Biochemist: The target is a four helix bundle protein from Flavobacteriaceae: MSLVTDIYKEVKIFPSDELYALTSQIKRSATSIPSNIAEGYGREGTKDYLRFLNIALSSLFELQTQIEIAHNLKFLKEENFNKLYENTREIERMFTSFIKKINV

The starting binder is an antibody Fv: VH: EVQLVQSGAEVKKPGSSVKVSCKASGGTFLFSPFSWVRQAPGQGLEWMGVILPIIGAKDYAQKFQGRVTITADESTSTAYMELSSLRSEDTAVYYCARGDPSKDVRGLAYWGQGTLVTVSS VL: NFMLTQPHSVSESPGKTVTISCTRSSGSIGSNFVQWYQQRPGSAPTTVIYRNTNRPSGVPDRFSGSIDSSSNSASLTISGLKTEDEADYYCQSSESGSKITVFGGGTKLTVL

Predicted starting complex, target first:
């Protein structure tokens, strides 16, 4: 869960009053990823697991968009944005590859 | 080609701790659940707990709550089980087992060779 | 929070058929998949049935699994018994909505 922890550390330094909505959306998207993976494991069948993995992937895409917005608004330094975004891309590639393997 | 190789046998004194490793090869480490199961001499299989490496989520059997810690290290593709406050009745073979979500999400599809832990004074 | 109960031992002659039961104490046996494992002395368990009825590659088709809702049990049936089938057999199932997994107490199969 290093991605979720890193996200919480980075949004902690955002200006709180102007970014309340964006910070809240970022936190929700970030926590939705592990929550859906855990839900899928608790369901049993591969079909339910796949459904929750796809929900987690959708939340990852939301997160990518939201951290890009934060970067465009200058709330994230270039180095920090690049690290976070590349981490999300690595996780995206792992998800996509794994979903493709078990969906076949 | 999915393989689980566990660390070697250990002899421990009561009150100490043991940490058993389980190196995985083949398959996808992050998306595979890893379980730990022990078997005392002449006894049946006893489930200890599980970790989901991709999220770090874990759960333990009630009997071991507070004494067991299960972890996973993606960089080395290794799962770990640590059992503390050892007693003689903890003498057992400790197995790691790996799920295969493509076939059975909750099953223990692949097993390590086992690690004998002997607790004696 | 359920138990899986198996007979302590069963025995039968080579060539015959044996059935090992696995009865669930609470909740429906059909709510969660049942797996069966074979363990020979000195060896790690191996899967012989997964998802109630499926055989992994390499497991002979004389091994079969079934579910009986009326008795709330799963069964492992081994036909055409061979001496190499002599082993301990465990059933396993899970609790819905949690990460908890349960093993049956195990059954020693003796082939006389």

Structural biologist: Every structure and binding outcome here is a prediction drawn from a modelled interface, not a measurement.

Biochemist: With each chain numbered sequentially, the first trial pairs heavy-chain Thr28Met and Leu52Val. Thr28 rests on target Phe98, and Leu52 on target Tyr41. Would this variant outcompete the starting design?

Structural biologist: No, it is predicted to lose. No reliable bound structure emerges. The shorter valine may fall away from target Tyr41, but either swap could be responsible.

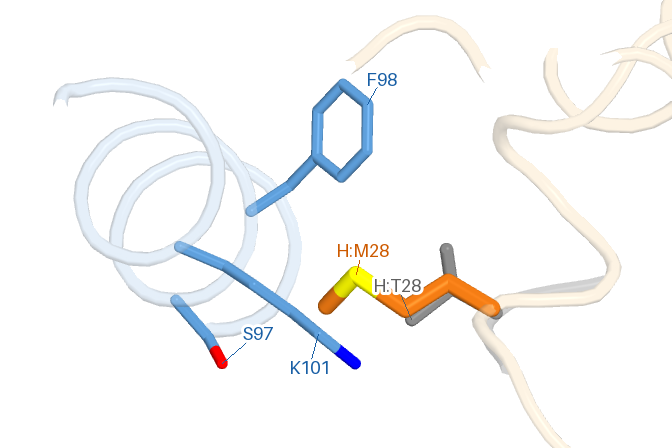
Heavy-chain Thr28Met, with the old side chain gray, the new one orange, and target Ser97, Phe98 and Lys101 blue. Throughout, dashed lines are the polar contacts of just the one model drawn; the text goes by what most predictions agree on, which may be fewer bonds.

Biochemist: Heavy-chain Ile55 lies against target Met1, Pro34, Ile37 and Ala38, while light-chain Ser31 grazes target Glu44. Quick sanity check on Ile55Thr with Ser31Asp: gain, loss, or wash?

Structural biologist: A predicted loss, with the new contacts uncertain. Threonine brings a hydroxyl to a hydrophobic patch, and aspartate puts negative charge near a glutamate, so both are plausible culprits.

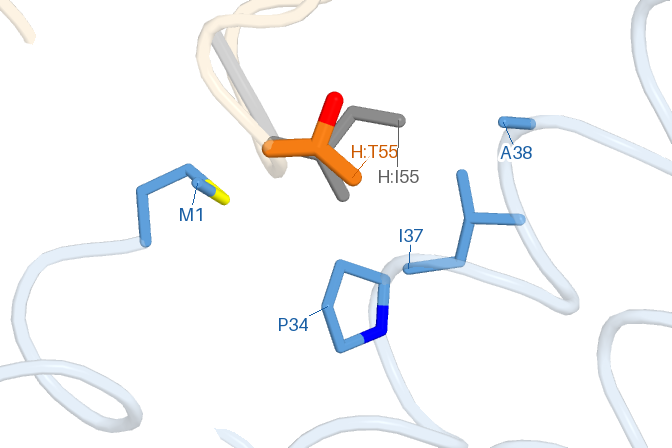
Heavy-chain Ile55Thr beside target Met1, Pro34, Ile37 and Ala38.

Biochemist: Next come light-chain Ser94Thr and Lys99Tyr. Ser94 has no lasting target contact, and Lys99 leans on target Tyr41. Does this variant bind more tightly?

Structural biologist: No, predicted binding is weaker, and the binder cannot be placed with confidence. A rigid ring may not fit where the flexible lysine lies, though that swap isn't tested alone.

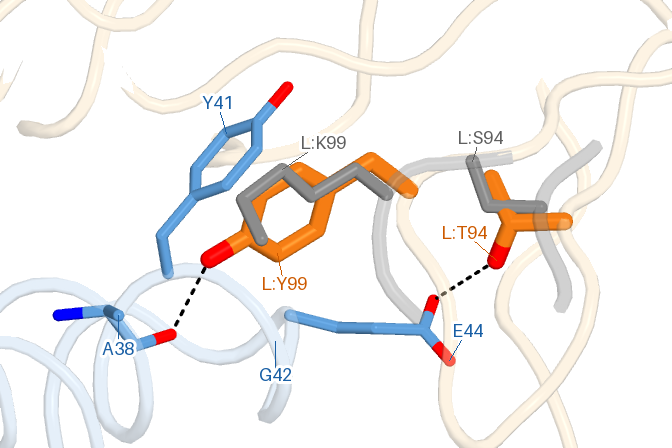
Light-chain Lys99Tyr and Ser94Thr near target Ala38, Tyr41, Gly42 and Glu44.

Biochemist: Back to heavy-chain Ile55, on the patch around target Pro34 and Ile37. Would Ile55Leu alone make the binder better?

Structural biologist: Probably not; it looks worse, and yields no dependable complex. Leucine matches isoleucine in size and greasiness but branches farther from the backbone, which suggests that shape matters here.

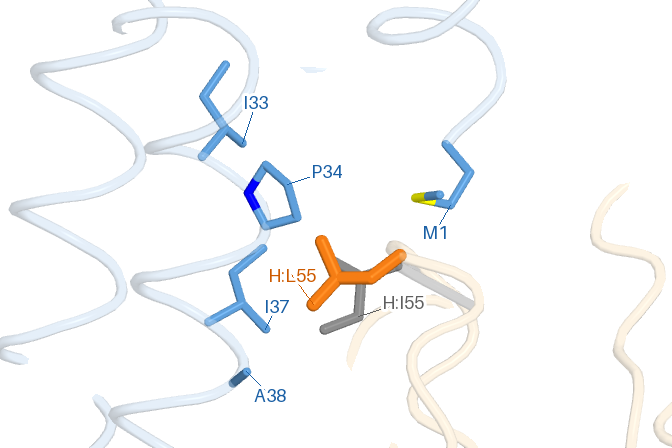
Heavy-chain Ile55Leu among target Met1, Ile33, Pro34, Ile37 and Ala38.

Biochemist: Heavy-chain Val105 touches target Tyr41 and Tyr49. Heavy-chain Arg106 lies on that same Tyr41 and hydrogen-bonds to its backbone. Would Val105Ile with Arg106Lys outcompete the best design so far?

Structural biologist: Plausibly not; they are modelled as evenly matched, so neither swap stays. Both new residues keep the packing. The hydrogen bond from position 106 goes, while heavy-chain Phe31 gains a backbone hydrogen bond to target Tyr49. These changes may offset each other.

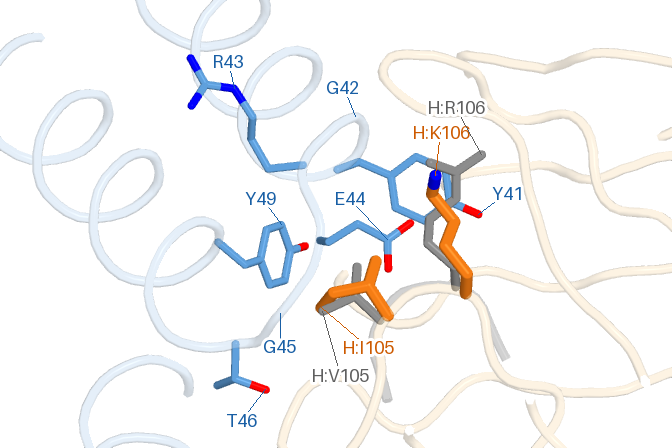
Heavy-chain Val105Ile and Arg106Lys with target Tyr41 through Thr46 and Tyr49.

Biochemist: Light-chain Phe33 sits against target Glu44. Is Phe33His a gain, loss, or wash?

Structural biologist: A predicted wash, so phenylalanine stays. Histidine keeps that contact and adds a backbone hydrogen bond to the glutamate without evident benefit. Perhaps either flat ring covers it adequately.

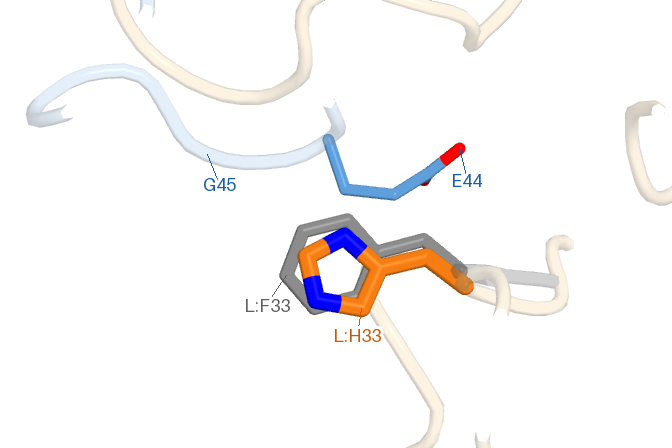
Light-chain Phe33His next to target Glu44 and Gly45.

Biochemist: Now heavy-chain Leu30Phe, Lys103Arg and Arg106Tyr. Leu30 contacts target Met94, Lys103 brushes target Thr46, and Arg106 holds target Tyr41. Is binding tighter?

Structural biologist: No, it is expected to be weaker, with no trustworthy arrangement to inspect. Tyrosine may fail to reproduce arginine's hydrogen bond, or phenylalanine may crowd target Met94. The effects can't be separated.

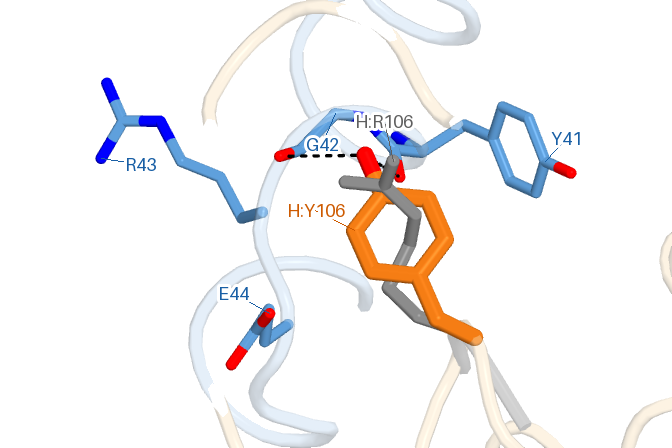
Heavy-chain Arg106Tyr alongside target Tyr41, Gly42, Arg43 and Glu44.

Biochemist: Heavy-chain Phe31 nestles against target Met94, Phe95 and Phe98, and heavy-chain Ser102 meets target Ile102. Would Phe31Ile with Ser102Met improve the binder?

Structural biologist: Probably not; it looks worse, and its placement is unresolved. Removing a ring from that aromatic, hydrophobic cluster could be costly, as could fitting a long methionine into a serine's space.

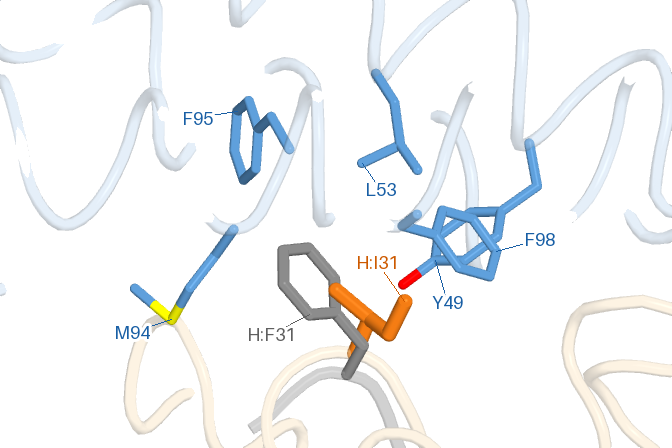
Heavy-chain Phe31Ile amid target Tyr49, Leu53, Met94, Phe95 and Phe98.

Biochemist: Take heavy-chain Phe31Tyr, Pro33Asn and Leu52Tyr. Phe31 occupies that same cluster, while Pro33 and Leu52 touch target Tyr41. Would this variant outcompete the best design so far?

Structural biologist: No, the prediction is that it would lose. Without a convincing complex, I can only infer that added polarity or bulk suits these nonpolar contacts poorly.

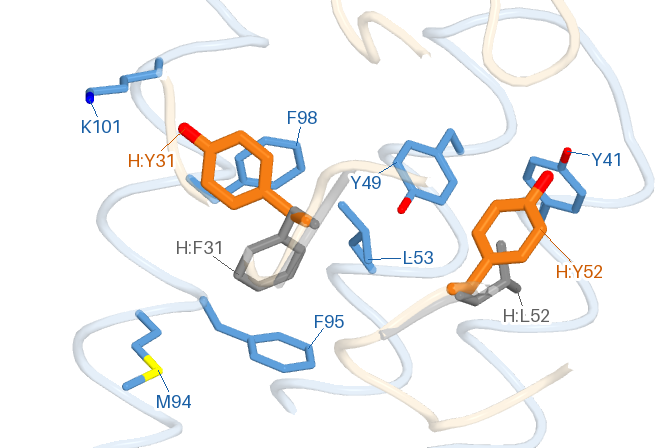
Heavy-chain Phe31Tyr and Leu52Tyr, overlaid on the earlier design's pose, near target Tyr41, Tyr49, Met94, Phe95 and Phe98.

Biochemist: Heavy-chain Ser102 contacts target Ile102, and light-chain Ser98 skims target Gly42. Quick check on Ser102Thr plus Ser98Thr: gain, loss, or wash?

Structural biologist: A predicted gain, and both swaps carry forward. Each threonine touches what its serine did, so the contacts don't explain it. An added methyl might fill space or steady a loop at either site.

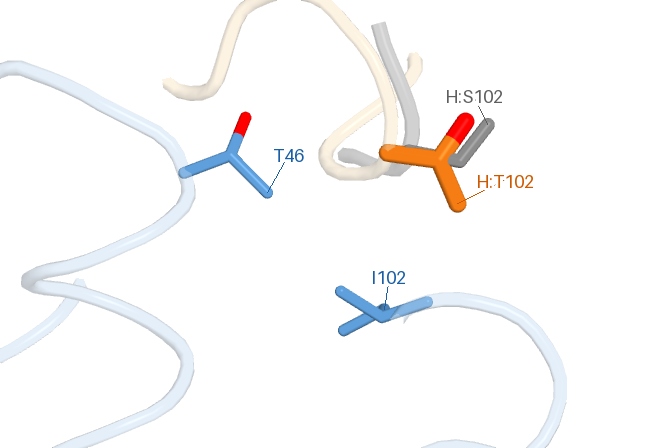
Heavy-chain Ser102Thr with target Thr46 and Ile102.

Biochemist: Heavy-chain Pro33 rests on target Tyr41. Does Pro33Gly bind more tightly than the best design so far?

Structural biologist: Yes, it is predicted to, and the swap is kept. Glycine hardly reaches the tyrosine. Heavy-chain Val105 now meets target Glu44 with a hydrogen bond between their backbones, and heavy-chain Phe31 gains a backbone hydrogen bond to target Tyr49. Hydrogen bonds from heavy-chain Arg106 to target Tyr41 and light-chain Gly97 to target Gly42 disappear. Removing the proline ring may let the interface settle differently.

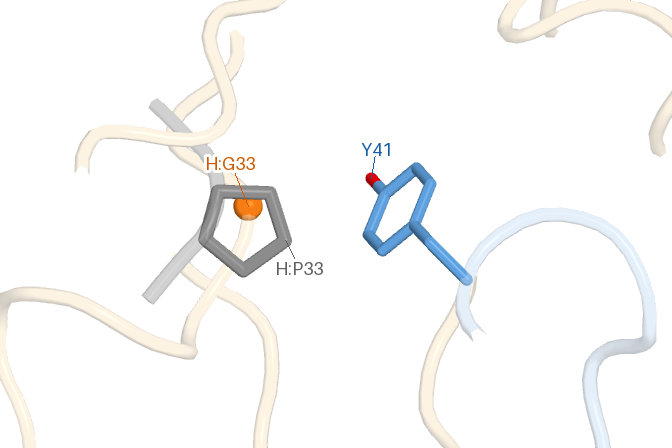
Heavy-chain Pro33Gly beside target Tyr41.

Biochemist: Next are heavy-chain Thr28Asp and light-chain Thr53Ser and Ser94Tyr. Thr28 lies on target Phe98, Thr53 has no persistent contact, and Ser94 now just reaches target Glu44. Would these make the binder better?

Structural biologist: Probably, yes, and all three carry forward. Asp28 still contacts target Phe98, Ser53 remains unengaged, and Tyr94 presses against target Glu44. Heavy-chain Val105 and Arg106 pick up target Gly45 and Gly42, respectively. Fuller coverage around that target loop may help, but no single swap can take the credit.

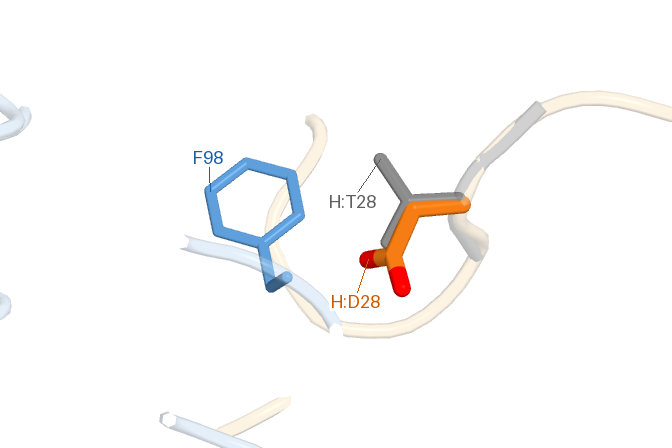
Heavy-chain Thr28Asp beside target Phe98.

Biochemist: Heavy-chain Ile54 touches target Ile37. Heavy-chain Thr102 touches target Ile102 and has a backbone hydrogen bond to target Thr46. Would Ile54Tyr with Thr102Trp outcompete the best design so far?

Structural biologist: No, it is predicted to lose by a wide margin, and no credible binding mode appears. Both swaps replace compact, branched side chains with large rings, which probably overfill one or both sites.

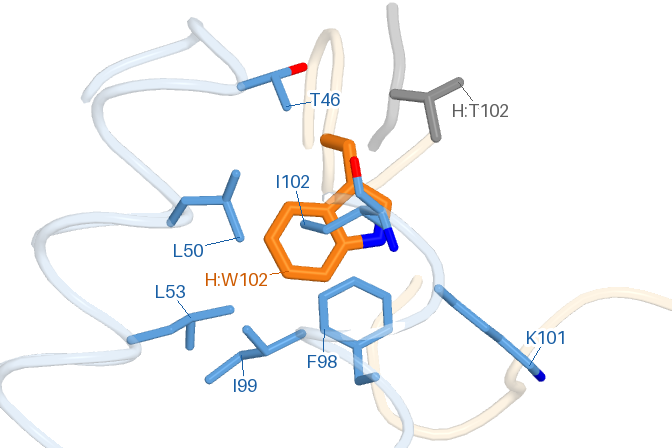
Heavy-chain Thr102Trp, overlaid on the earlier design's pose, among target Thr46, Leu50, Leu53, Phe98 and Ile102.

Biochemist: Heavy-chain Gly33 grazes target Tyr41, and heavy-chain Leu52 sits against it. Gly33Asp with Leu52Phe: gain, loss, or wash?

Structural biologist: A large predicted loss. Asp33 touches and hydrogen-bonds to target Tyr41, Phe52 reaches target Ile37, Tyr41 and Tyr49, and heavy-chain Asp28 forms a salt bridge with target Lys101. However, heavy-chain Phe31, Thr102 and Val105 lose their packing against target Tyr49, Ile102 and Tyr41, respectively. The added bulk may displace more valuable contacts, and burying aspartate's charge could be costly.

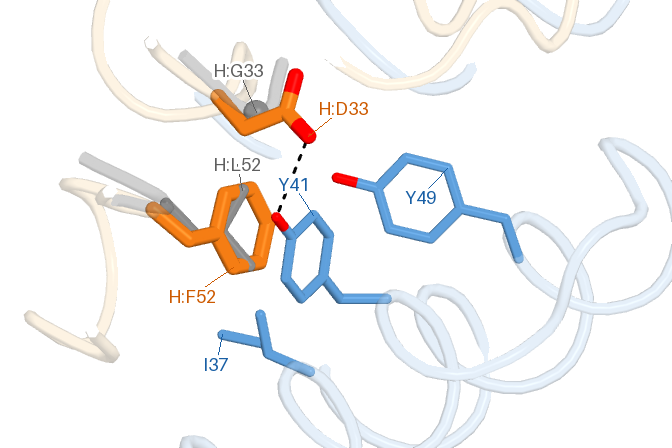
Heavy-chain Leu52Phe and Gly33Asp with target Ile37, Tyr41 and Tyr49.

Biochemist: Heavy-chain Ser32 and Gly56 make no consistent target contact. Does Ser32Val with Gly56Asp bind more tightly?

Structural biologist: Yes, computed binding is tighter, and both swaps stay. Val32 only brushes target Phe98, and Asp56 target Met1. Heavy-chain Asp28 gains the salt bridge to target Lys101, and heavy-chain Pro101 reaches target Ile102. Meanwhile, heavy-chain Phe31 and Pro101 stop packing against target Tyr49, and heavy-chain Val105 loses its backbone hydrogen bond with target Glu44. The benefit may be indirect, through loop positioning; these contacts don't settle it.

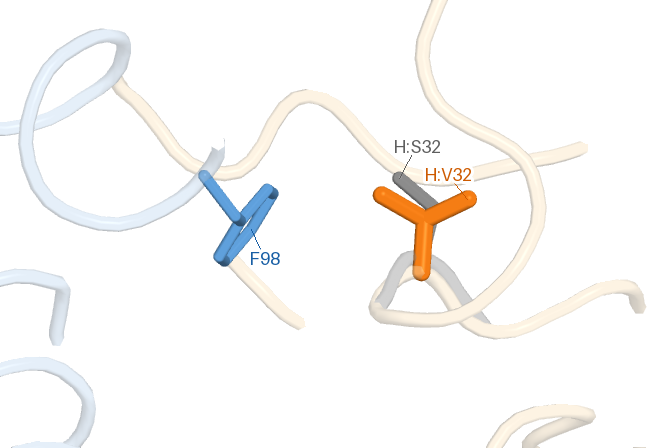
Heavy-chain Ser32Val near target Phe98.

Biochemist: Heavy-chain Gly33 still scarcely reaches target Tyr41. Would Gly33Met make the binder better?

Structural biologist: Probably not; it looks worse. Methionine lies against target Tyr41, as heavy-chain Val50 and Ala57 now do, but heavy-chain Val105 and Arg106 lose their hold on it. A side chain here seems to compete with those residues for the tyrosine, consistent with glycine also beating proline.

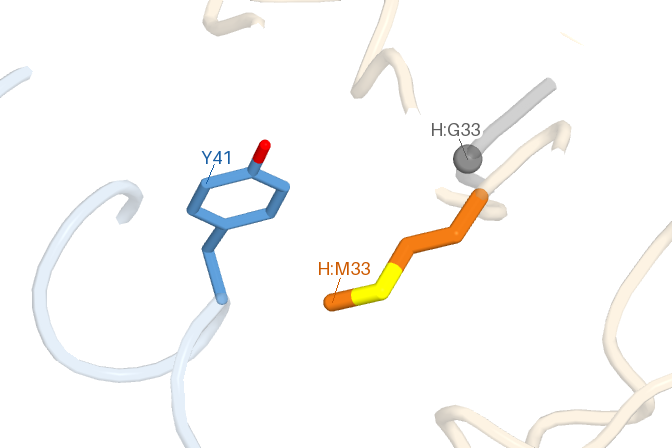
Heavy-chain Gly33Met next to target Tyr41.

Biochemist: Light-chain Phe33 rests on target Glu44, now with a backbone hydrogen bond, and light-chain Ile100 has no stable contact. Would Phe33Tyr with Ile100Tyr outcompete the best design so far?

Structural biologist: Plausibly not; they are predicted to be evenly matched, so neither is kept. Tyr33 preserves both interactions, and Tyr100 stays unengaged. As with histidine, the exact ring at light-chain position 33 seems unimportant.

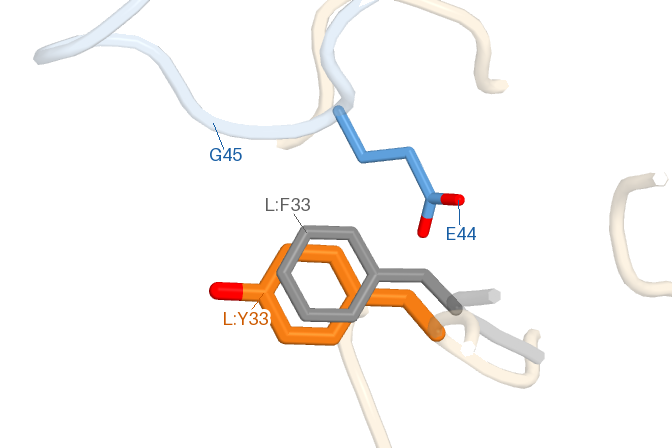
Light-chain Phe33Tyr beside target Glu44 and Gly45.

Biochemist: Which design comes out best overall?

Structural biologist: The one carrying heavy-chain Thr28Asp, Ser32Val, Pro33Gly, Gly56Asp and Ser102Thr, with light-chain Thr53Ser, Ser94Tyr and Ser98Thr. It is predicted to bind far better than the start, with a confidently modelled interface.

Its sequence is: VH: EVQLVQSGAEVKKPGSSVKVSCKASGGDFLFVGFSWVRQAPGQGLEWMGVILPIIDAKDYAQKFQGRVTITADESTSTAYMELSSLRSEDTAVYYCARGDPTKDVRGLAYWGQGTLVTVSS VL: NFMLTQPHSVSESPGKTVTISCTRSSGSIGSNFVQWYQQRPGSAPTTVIYRNSNRPSGVPDRFSGSIDSSSNSASLTISGLKTEDEADYYCQSYESGTKITVFGGGTKLTVL

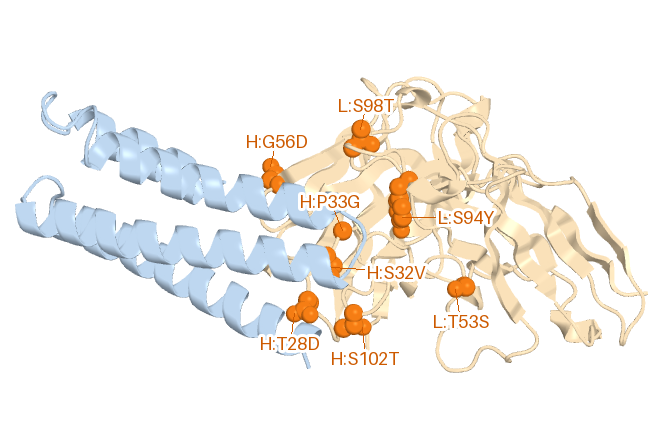
The whole final complex, with the target pale blue, the binder pale orange, and side chains that differ from the start as orange spheres.

Biochemist: So what does this target want from a binder?

Structural biologist: The predictions favor well-fitted hydrophobic side chains on its helices. Heavy-chain Phe31 sits among target Leu53, Met94, Phe95 and Phe98, with heavy-chain Leu30 alongside. Heavy-chain Ile54 and Ile55 cover the patch around target Ile37. Compact heavy-chain Pro101 and Thr102 meet target Ile102, and acidic heavy-chain Asp28 pairs with target Lys101.

Around target Tyr41, they favor glycine at heavy-chain position 33, leaving the contact to heavy-chain Leu52, Val105 and Arg106 and light-chain Lys99. Target Glu44 takes a hydrogen bond from light-chain Asn32 and rings at light-chain positions 33 and 94.

They disfavor filling heavy-chain position 33 or reshaping heavy-chain Ile55, even to leucine. Less certainly, since those swaps come in groups, they disfavor replacing heavy-chain Phe31 or putting large side chains at heavy-chain positions 52, 54 and 102. Extra contacts at one residue can come at the expense of more useful ones nearby.